Designing an antibody Fv against a Streptomyces LuxR family regulator

This site on a LuxR family transcriptional regulator from Streptomyces mixes acidic and basic side chains, small nonpolar patches and exposed loop backbone. A binder has to cover the nonpolar surface while giving nearby polar groups partners to replace the water they lose.

Target sequence: MPATSRPQSAPALSHRERQVLAHIAEGLSHKQVARRLGISVHTVSTYLRRIRTKRTAPTVAHLVHLSHTENAAASAPTGPRPAP

Starting Fv: VH: EVQLLESGGGLVQPGGSLRLSCAASGFTFSDSEMSWVRQAPGKGLEWVSSIWTNTRMGYYADSVKGRFTISRDNSKNTLYLQMNSLRAEDTAVYYCARVDYDDDSDDSGFDVWGQGTTVTVSS VL: QAVLTQPASLSASPGASASLTCTLRSGINVGNRNIYWYQQKPGSPPQYLLRYQSDSDKQQGSGVPSRFSGSKDASANAGILLISGLQSEDEADYYCMIVLIISYVFGGGTKLTVL

This is the structural model for those sequences.
Amino acid sequence: MPATSRPQSAPALSHRERQVLAHIAEGLSHKQVARRLGISVHTVSTYLRRIRTKRTAPTVAHLVHLSHTENAAASAPTGPRPAP
Amino acid sequence: EVQLLESGGGLVQPGGSLRLSCAASGFTFSDSEMSWVRQAPGKGLEWVSSIWTNTRMGYYADSVKGRFTISRDNSKNTLYLQMNSLRAEDTAVYYCARVDYDDDSDDSGFDVWGQGTTVTVSS
Amino acid sequence: QAVLTQPASLSASPGASASLTCTLRSGINVGNRNIYWYQQKPGSPPQYLLRYQSDSDKQQGSGVPSRFSGSKDASANAGILLISGLQSEDEADYYCMIVLIISYVFGGGTKLTVL
């Protein structure tokens, strides 16, 4: 539990939250994610709840869908840099 | 001082293989997520791959998935990129970069960059 | 459709200010993302400038002058890099970046010319 004075108003996903979601989106169970990350299954569930809150997602299945949509967007080519 | 030094670039034919290395110093390498970012001639920056600390799991851009393998040797403070089935579009300067993160923080940017190593894929 | 869109070029006079935009595609909200900014000069690697989430949650890169600052325009779904008091040494390429779930996505870059 971090002892920071930083406000809890940051809606960006934390690094650990991204790790949890990435594994879930790859199809791993909560137990498998817990084992891979060296944390408890309860902690995995807690991270997923935080992510659902940050993304206004009603279910983990909705999070997985959003994750795949974002990954598809990230695979689209970025615009080329203009020629000199 | 924190330093990253890439090596292993060169000229290779399409379909060939190359292994890049990045020697790290001045920080606790084993505690850091590391990444490869490339830049084709006259083009912008493109993330290639990253490797997490605790799981040593790599993840990849779709453009390189299945052909490139990121790895690390924490005892040697060295990051690697094994590049197979190289294509002309893989021609770029390849940068090694450190991800600045804390498990309790949303910081995940690239705060330290190497000087880059050049890979040219040409027949 | 690109994830991040930056204008290809921008010109401004010494001593003036430059406002560089980084627009996120529809479906990715600027309000829930850190926006990272990098400077790159010819022949050199990129250098980290700053991160912006909000005025209370931001970070200046080591040694980066305070005349570089970040903000967001929620109505345009965009991050903004403001460079005030432009100097000739600020002439460079500027990239924005966001972190998705497993990937890091850069904008196409803006070439800033100081004339």

All structures and outcomes here are computed predictions, and real binding may differ. Binder residues are marked HC (heavy chain) or LC (light chain) and numbered sequentially along each chain; unmarked residues belong to the target. Each variant is built on, and compared with, the parent sequence, the best design so far.

1. Would you expect HC aspartate 102 to histidine, LC asparagine 34 to glycine and LC tyrosine 104 to lysine to help engagement? The old residues graze His15, Ala12 and Arg18, respectively. No, predicted engagement worsens, and the parent sequence stays. No reliable pose emerges. Lysine near Arg18 could be repelled, but the swaps cannot be judged separately.

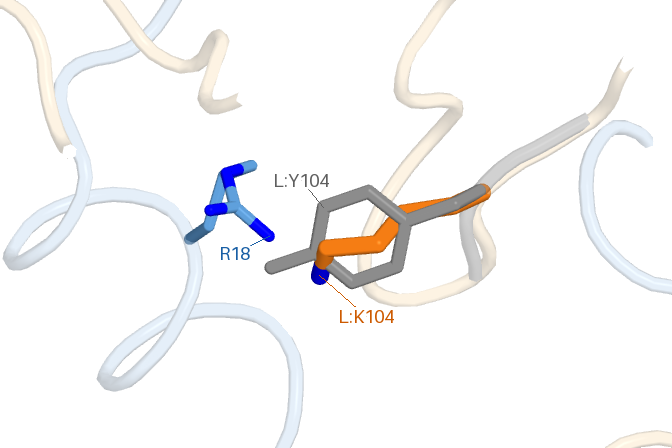
LC tyrosine 104 to lysine near Arg18, overlaid on the earlier pose, with the old side chain gray, the new one orange and the target blue. In every panel, a dashed line is a polar contact in that particular model; the text counts only contacts that most of the models share.

2. Should we worry about HC threonine 55 to valine, HC methionine 57 to leucine and LC tyrosine 104 to arginine? HC Thr55 rests against Arg36 and Leu37, HC Met57 meets His23 and Arg36, and LC Tyr104 brushes Arg18. Yes, binding is predicted to worsen. The pose is uncertain, though another positive charge near Arg18 is a possible cause.

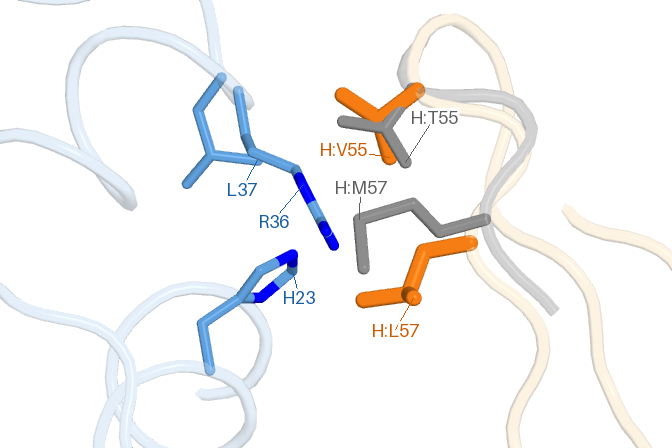
HC methionine 57 to leucine and threonine 55 to valine, with His23, Arg36 and Leu37.

3. Which is predicted to bind more tightly, the parent sequence or a variant with HC tyrosine 101 to histidine and HC aspartate 106 to serine? The tyrosine lies against His15, while the aspartate skims Ala12, Leu13 and Ser14. The variant comes out ahead in the prediction, and it becomes the parent sequence. HC His101 keeps the His15 contact, and HC Ser106 settles against Ala12. Smaller side chains may fit this stretch more easily.

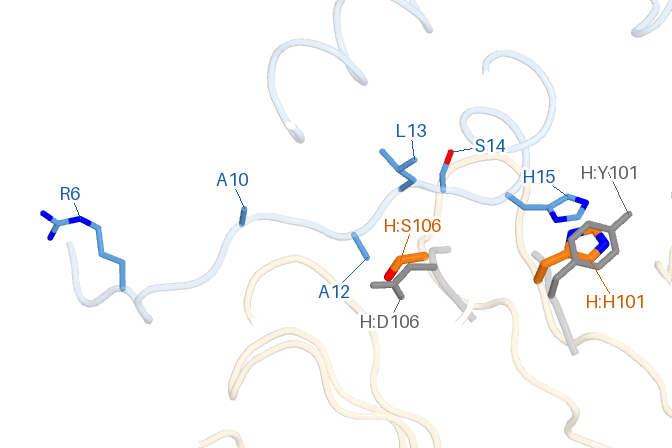
HC aspartate 106 to serine and tyrosine 101 to histidine, beside Ala12 through His15.

4. Would LC serine 54 to leucine with LC leucine 100 to tryptophan be a gain or a loss? The serine just reaches Ser9, and LC Leu100 sits against Ala74. A large predicted loss. The binder cannot be placed reliably; tryptophan may be too bulky beside this helix, although the other swap could contribute.

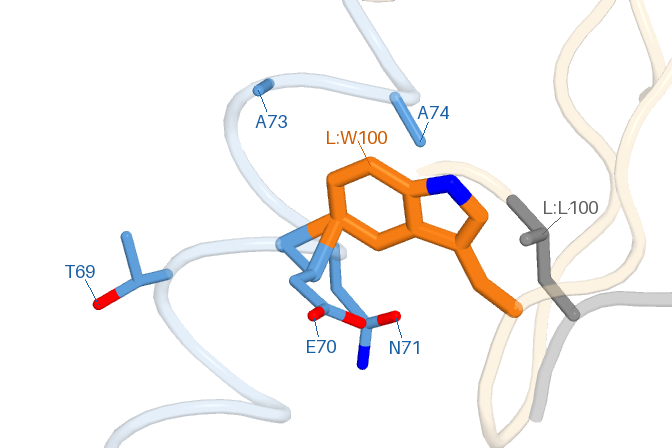
LC leucine 100 to tryptophan, near Glu70, Ala73 and Ala74.

5. Is predicted affinity likely to rise or fall with HC methionine 57 to lysine and LC arginine 33 to tyrosine? The methionine contacts His23 and Arg36; the arginine pairs with Glu70 but lies near the positive Arg55. It is expected to rise, and both swaps carry forward. HC Lys57 forms a salt bridge with Glu26, LC Tyr33 hydrogen-bonds to Glu70, and LC Asn32 now meets Arg55. Better charge matching plausibly outweighs lost contacts with His15 and Arg18.

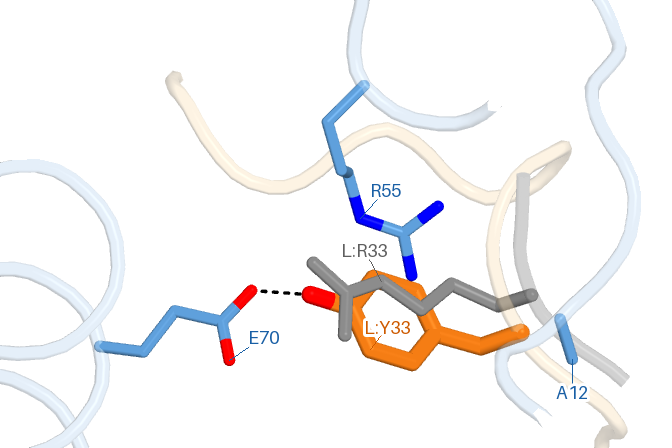
LC arginine 33 to tyrosine, with Ala12, Arg55 and Glu70.

6. Does LC leucine 100 to phenylalanine cost us any modelled binding? The leucine now lies against Glu70 and Ala74. No, predicted binding improves, and the swap is kept. Phenylalanine retains those contacts and its backbone hydrogen-bonds to Arg18, while the LC Ile101 backbone gains a bond to Glu70. The ring may help by seating this loop better.

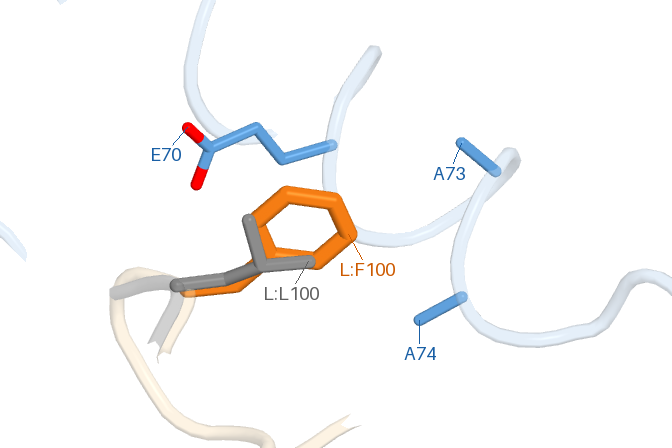
LC leucine 100 to phenylalanine, beside Glu70, Ala73 and Ala74.

7. Would you expect HC aspartate 102 to glutamate and HC serine 108 to glutamate to help? The aspartate grazes His15, and the serine hydrogen-bonds to Arg18. No, modelled engagement is about the same, so the parent sequence stays. HC Glu102 remains peripheral, while HC Glu108 makes a salt bridge with Arg18 and hydrogen bonds to His15. The cost of stripping water from a carboxylate may cancel their benefit.

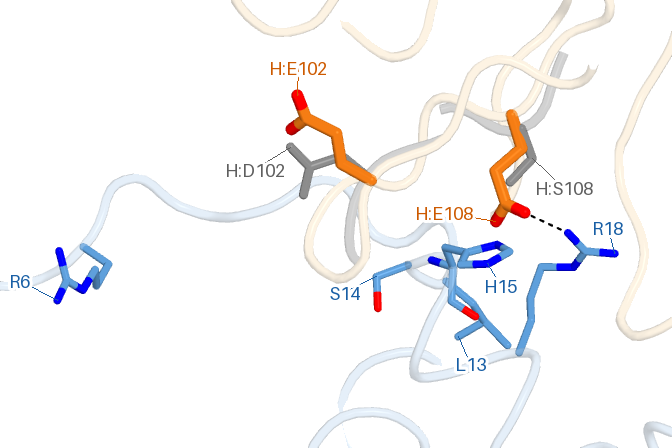
HC serine 108 to glutamate and aspartate 102 to glutamate, near His15 and Arg18.

8. Should we worry about HC aspartate 100 to tyrosine, HC glycine 109 to lysine and LC phenylalanine 100 to leucine? Neither HC residue touches the target consistently; the phenylalanine contacts Glu70, Ala74 and, through its backbone, Arg18. No, binding is expected to improve, and all three swaps carry forward. The pose shifts: HC Lys43 reaches Pro82, HC Trp52 trades Ala22 for His15, and HC Asp103 meets Ser14 but loses a backbone bond to Arg16. LC Leu100 keeps the packing without the Arg18 bond. The new HC residues still lack steady contacts, so any contribution from them is probably indirect.

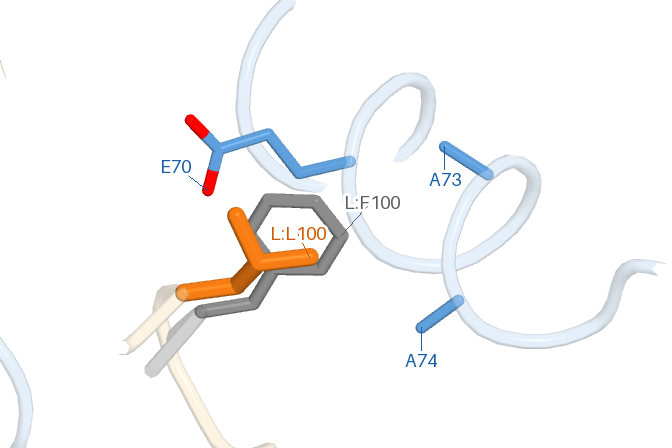
LC phenylalanine 100 to leucine, beside Glu70, Ala73 and Ala74.

9. Which is expected to bind more tightly, the parent sequence or a variant with HC tyrosine 59 to asparagine and HC aspartate 103 to serine? The tyrosine hydrogen-bonds to Glu26; the aspartate lies against Ser14 and Arg16 and bonds to the His15 backbone. The prediction favors the parent sequence. Neither replacement holds a contact, and HC Ser106 loses its bonds to the Ala12 and Ser14 backbone. The shorter side chains probably cannot reach their partners.

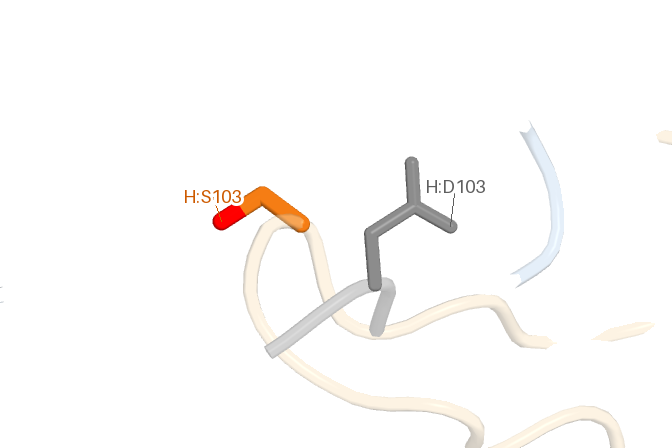
HC aspartate 103 to serine, with the old binder overlaid on the new pose and no target residue close enough to draw.

10. Would HC aspartate 103 to serine be a gain or a loss alongside LC asparagine 34 to valine? The aspartate contacts Ser14 through Arg16, and the asparagine brushes Ala12. A large computed loss. HC Ser103 makes a backbone bond to Arg16 and LC Val34 still only brushes Ala12, while HC Ser106 lets go of Ser14. Both variants lacking the aspartate disturb HC Ser106, suggesting that it helps position this loop.

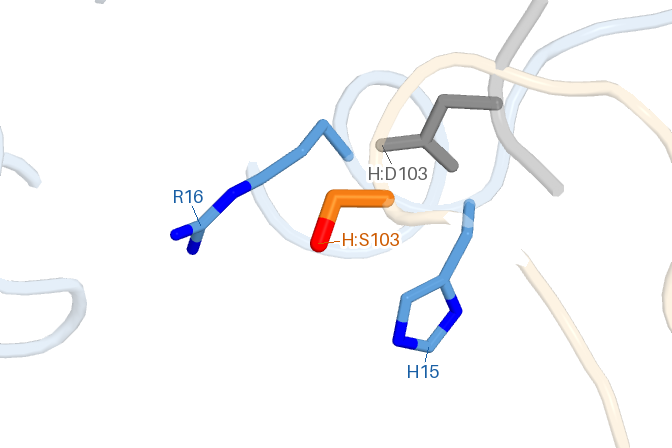
HC aspartate 103 to serine near His15 and Arg16, with the old binder overlaid on the new pose.

11. Is LC glutamine 53 to tyrosine expected to gain or lose affinity? The glutamine rests on Pro11. It is predicted to lose affinity. Tyrosine spreads across Ala10, Pro11 and Ala12 and bonds to the Ala10 backbone, but HC Lys43 leaves Pro82 and LC Asn32 loses its backbone bond to Arg55. Accommodating the ring may unsettle the wider interface.

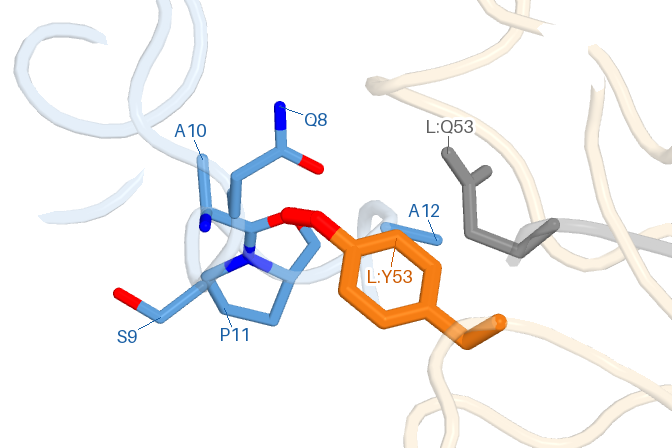
LC glutamine 53 to tyrosine, alongside Gln8 through Ala12.

12. Do HC threonine 55 to glutamine, HC serine 105 to methionine and LC isoleucine 101 to alanine cost us anything? The threonine contacts Arg36 and the serine grazes Ala10. The isoleucine nestles among Leu21, Ala22 and Ser67, its backbone bonded to Arg18 and Glu70. Yes, predicted binding falls sharply. No dependable pose results, but alanine would plausibly leave that largely nonpolar patch unfilled.

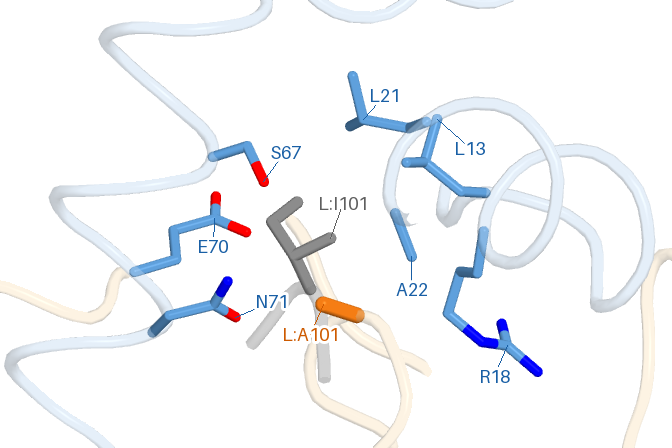
LC isoleucine 101 to alanine, among Arg18, Leu21, Ala22, Ser67 and Glu70.

13. Would you expect LC leucine 100 to isoleucine and LC serine 103 to proline to help? The leucine contacts Glu70 and Ala74, and the serine skims Ala74. No, they are expected to hinder engagement severely. LC Ile100 keeps the same partners, LC Pro103 grazes Asn71 and Ala74, and HC Lys43 leaves Pro82. These modest changes hardly explain the drop; proline or the altered branching might strain the loop.

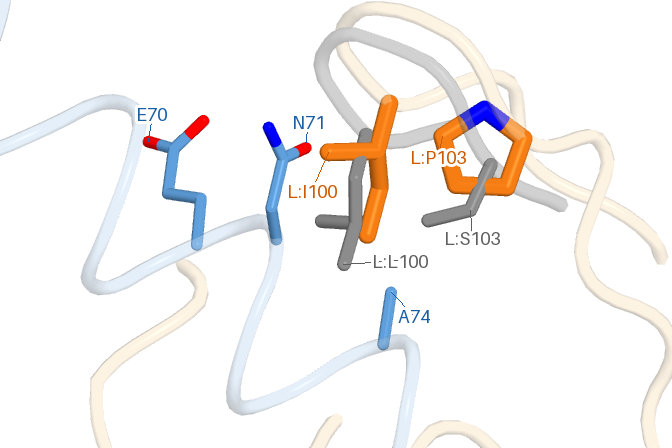
LC leucine 100 to isoleucine and serine 103 to proline, with Glu70, Asn71 and Ala74.

14. Should we worry about LC aspartate 57 to valine, LC serine 103 to valine and LC valine 105 to phenylalanine? The aspartate just reaches Ala10, and the others brush Ala74. Yes, modelled binding weakens. LC Val57 and LC Phe105 press against Ala10 and Ala74, respectively, but LC Val103 has no steady partner and HC Asp62 loses its hydrogen bond to Ser75. Extra nonpolar contact apparently does not compensate.

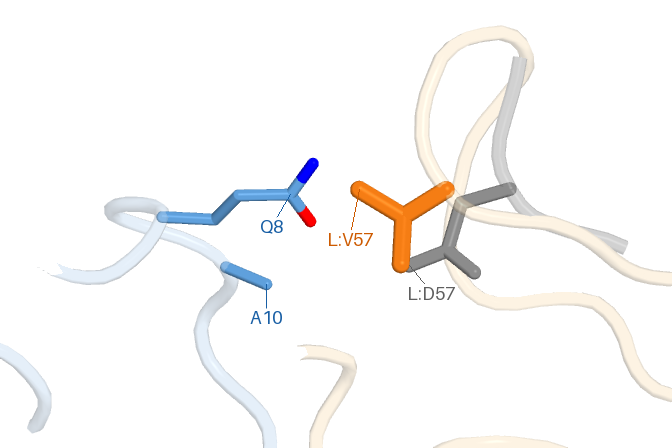
LC aspartate 57 to valine, near Gln8 and Ala10.

15. Which is predicted to bind more tightly, the parent sequence or a variant with HC serine 106 to arginine and LC isoleucine 101 to proline? The serine bonds to the Ala12 and Ser14 backbone; the isoleucine covers the Leu21 patch and bonds to Arg18 and Glu70. The parent sequence, by a wide computed margin. All those hydrogen bonds disappear, HC Arg106 approaches the like-charged Lys54, and LC Pro101 makes only glancing contact. Repulsion and proline's missing backbone NH could both matter.

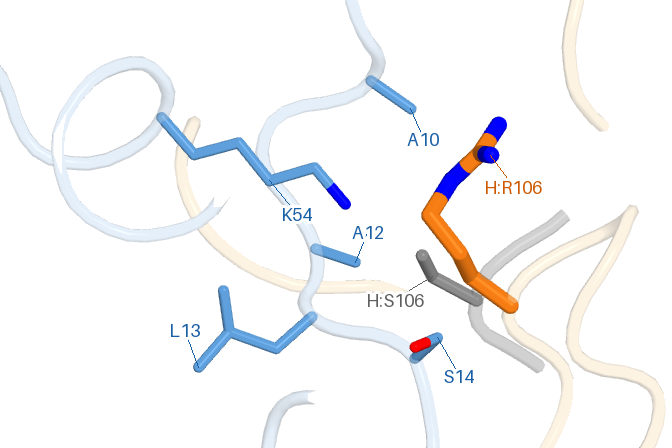
HC serine 106 to arginine, with Ala12, Leu13, Ser14 and Lys54.

16. Would HC histidine 101 to tyrosine, restoring the starting residue, be a gain or a loss? The histidine lies against His15. A predicted loss. Tyrosine also contacts His15 and new hydrogen bonds form nearby, but HC Trp52 leaves His15, HC Asn54 loses its bond to Gln19, and HC Lys43 leaves Pro82. This lone swap supports histidine here, perhaps because its smaller ring lets neighbors settle.

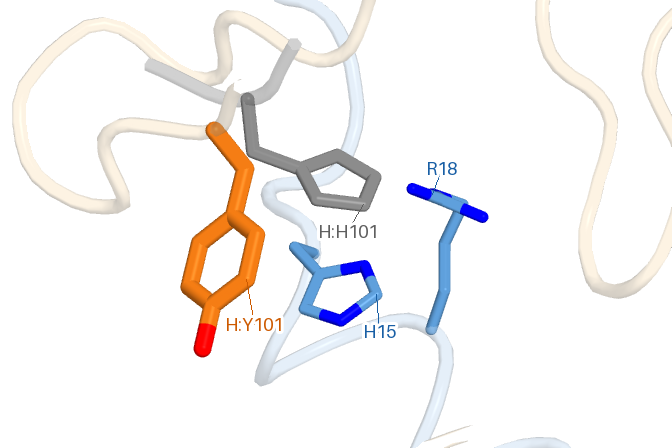
HC histidine 101 to tyrosine, beside His15 and Arg18.

17. Is computed affinity likely to rise or fall with LC glycine 31 to tryptophan and LC isoleucine 101 to aspartate? The glycine grazes Pro11, and the isoleucine side chain meets Leu21, Ala22 and Ser67. It is predicted to fall steeply. LC Trp31 reaches Gln8, while LC Asp101 hydrogen-bonds to Ser67 and Asn71 but gives up the nonpolar packing and the backbone bond to Glu70. Placing a negative charge beside Leu21 and Glu70 is probably costly, though tryptophan may share the blame.

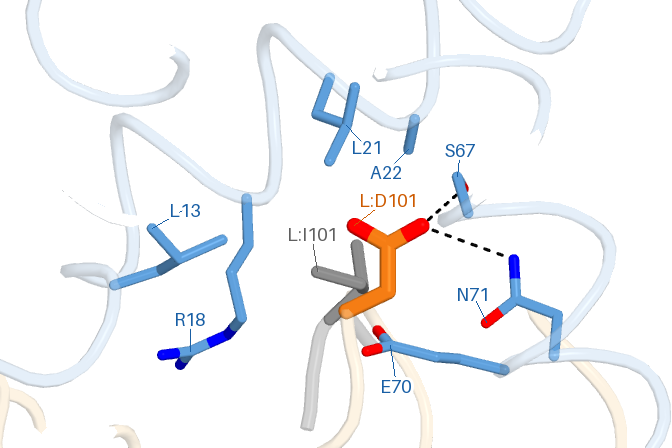
LC isoleucine 101 to aspartate, among Arg18, Leu21, Ser67, Glu70 and Asn71.

The best design overall is variant 8, predicted to bind far better than the start. It carries HC Lys57, HC Tyr100, HC His101, HC Ser106, HC Lys109 and LC Tyr33.

Final Fv: VH: EVQLLESGGGLVQPGGSLRLSCAASGFTFSDSEMSWVRQAPGKGLEWVSSIWTNTRKGYYADSVKGRFTISRDNSKNTLYLQMNSLRAEDTAVYYCARVYHDDDSSDSKFDVWGQGTTVTVSS VL: QAVLTQPASLSASPGASASLTCTLRSGINVGNYNIYWYQQKPGSPPQYLLRYQSDSDKQQGSGVPSRFSGSKDASANAGILLISGLQSEDEADYYCMIVLIISYVFGGGTKLTVL

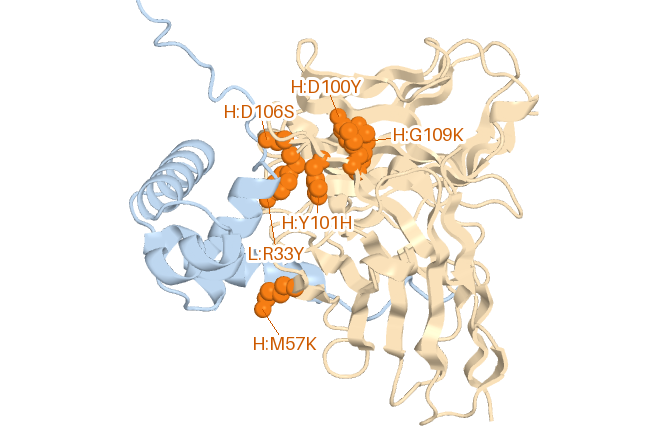
The final complex, with the target pale blue, the binder pale orange and side chains that differ from the start as orange spheres.

The predictions favor a nonpolar anchor surrounded by well-matched polar groups. LC Ile101 appears to be that anchor, covering Leu21, Ala22 and Ser67 while its backbone bonds to Arg18 and Glu70. Every variant replacing it fares far worse, though each carries other swaps. Beside it, LC position 100 suits leucine or phenylalanine: phenylalanine wins as a lone swap, while leucine features in the final, shifted pose.

Along Ala12 through Arg16, the models favor compact polar residues: HC His101, HC Asp103 and HC Ser106. HC Trp52 supplies an aromatic surface for His15, Gln19 and His23. The target's acids are well served by HC Lys57 and HC Tyr59 at Glu26, and by the neutral LC Tyr33 at Glu70, where Arg55 lies close.

The predictions caution, mostly from combined swaps, against positive charge at LC 104 or HC 106, proline at LC 101 or LC 103, tryptophan at LC 100, and shortening HC Asp103. Added bulk at the rim can create contacts yet lower predicted affinity, so a swap is best judged by its effect on the whole interface.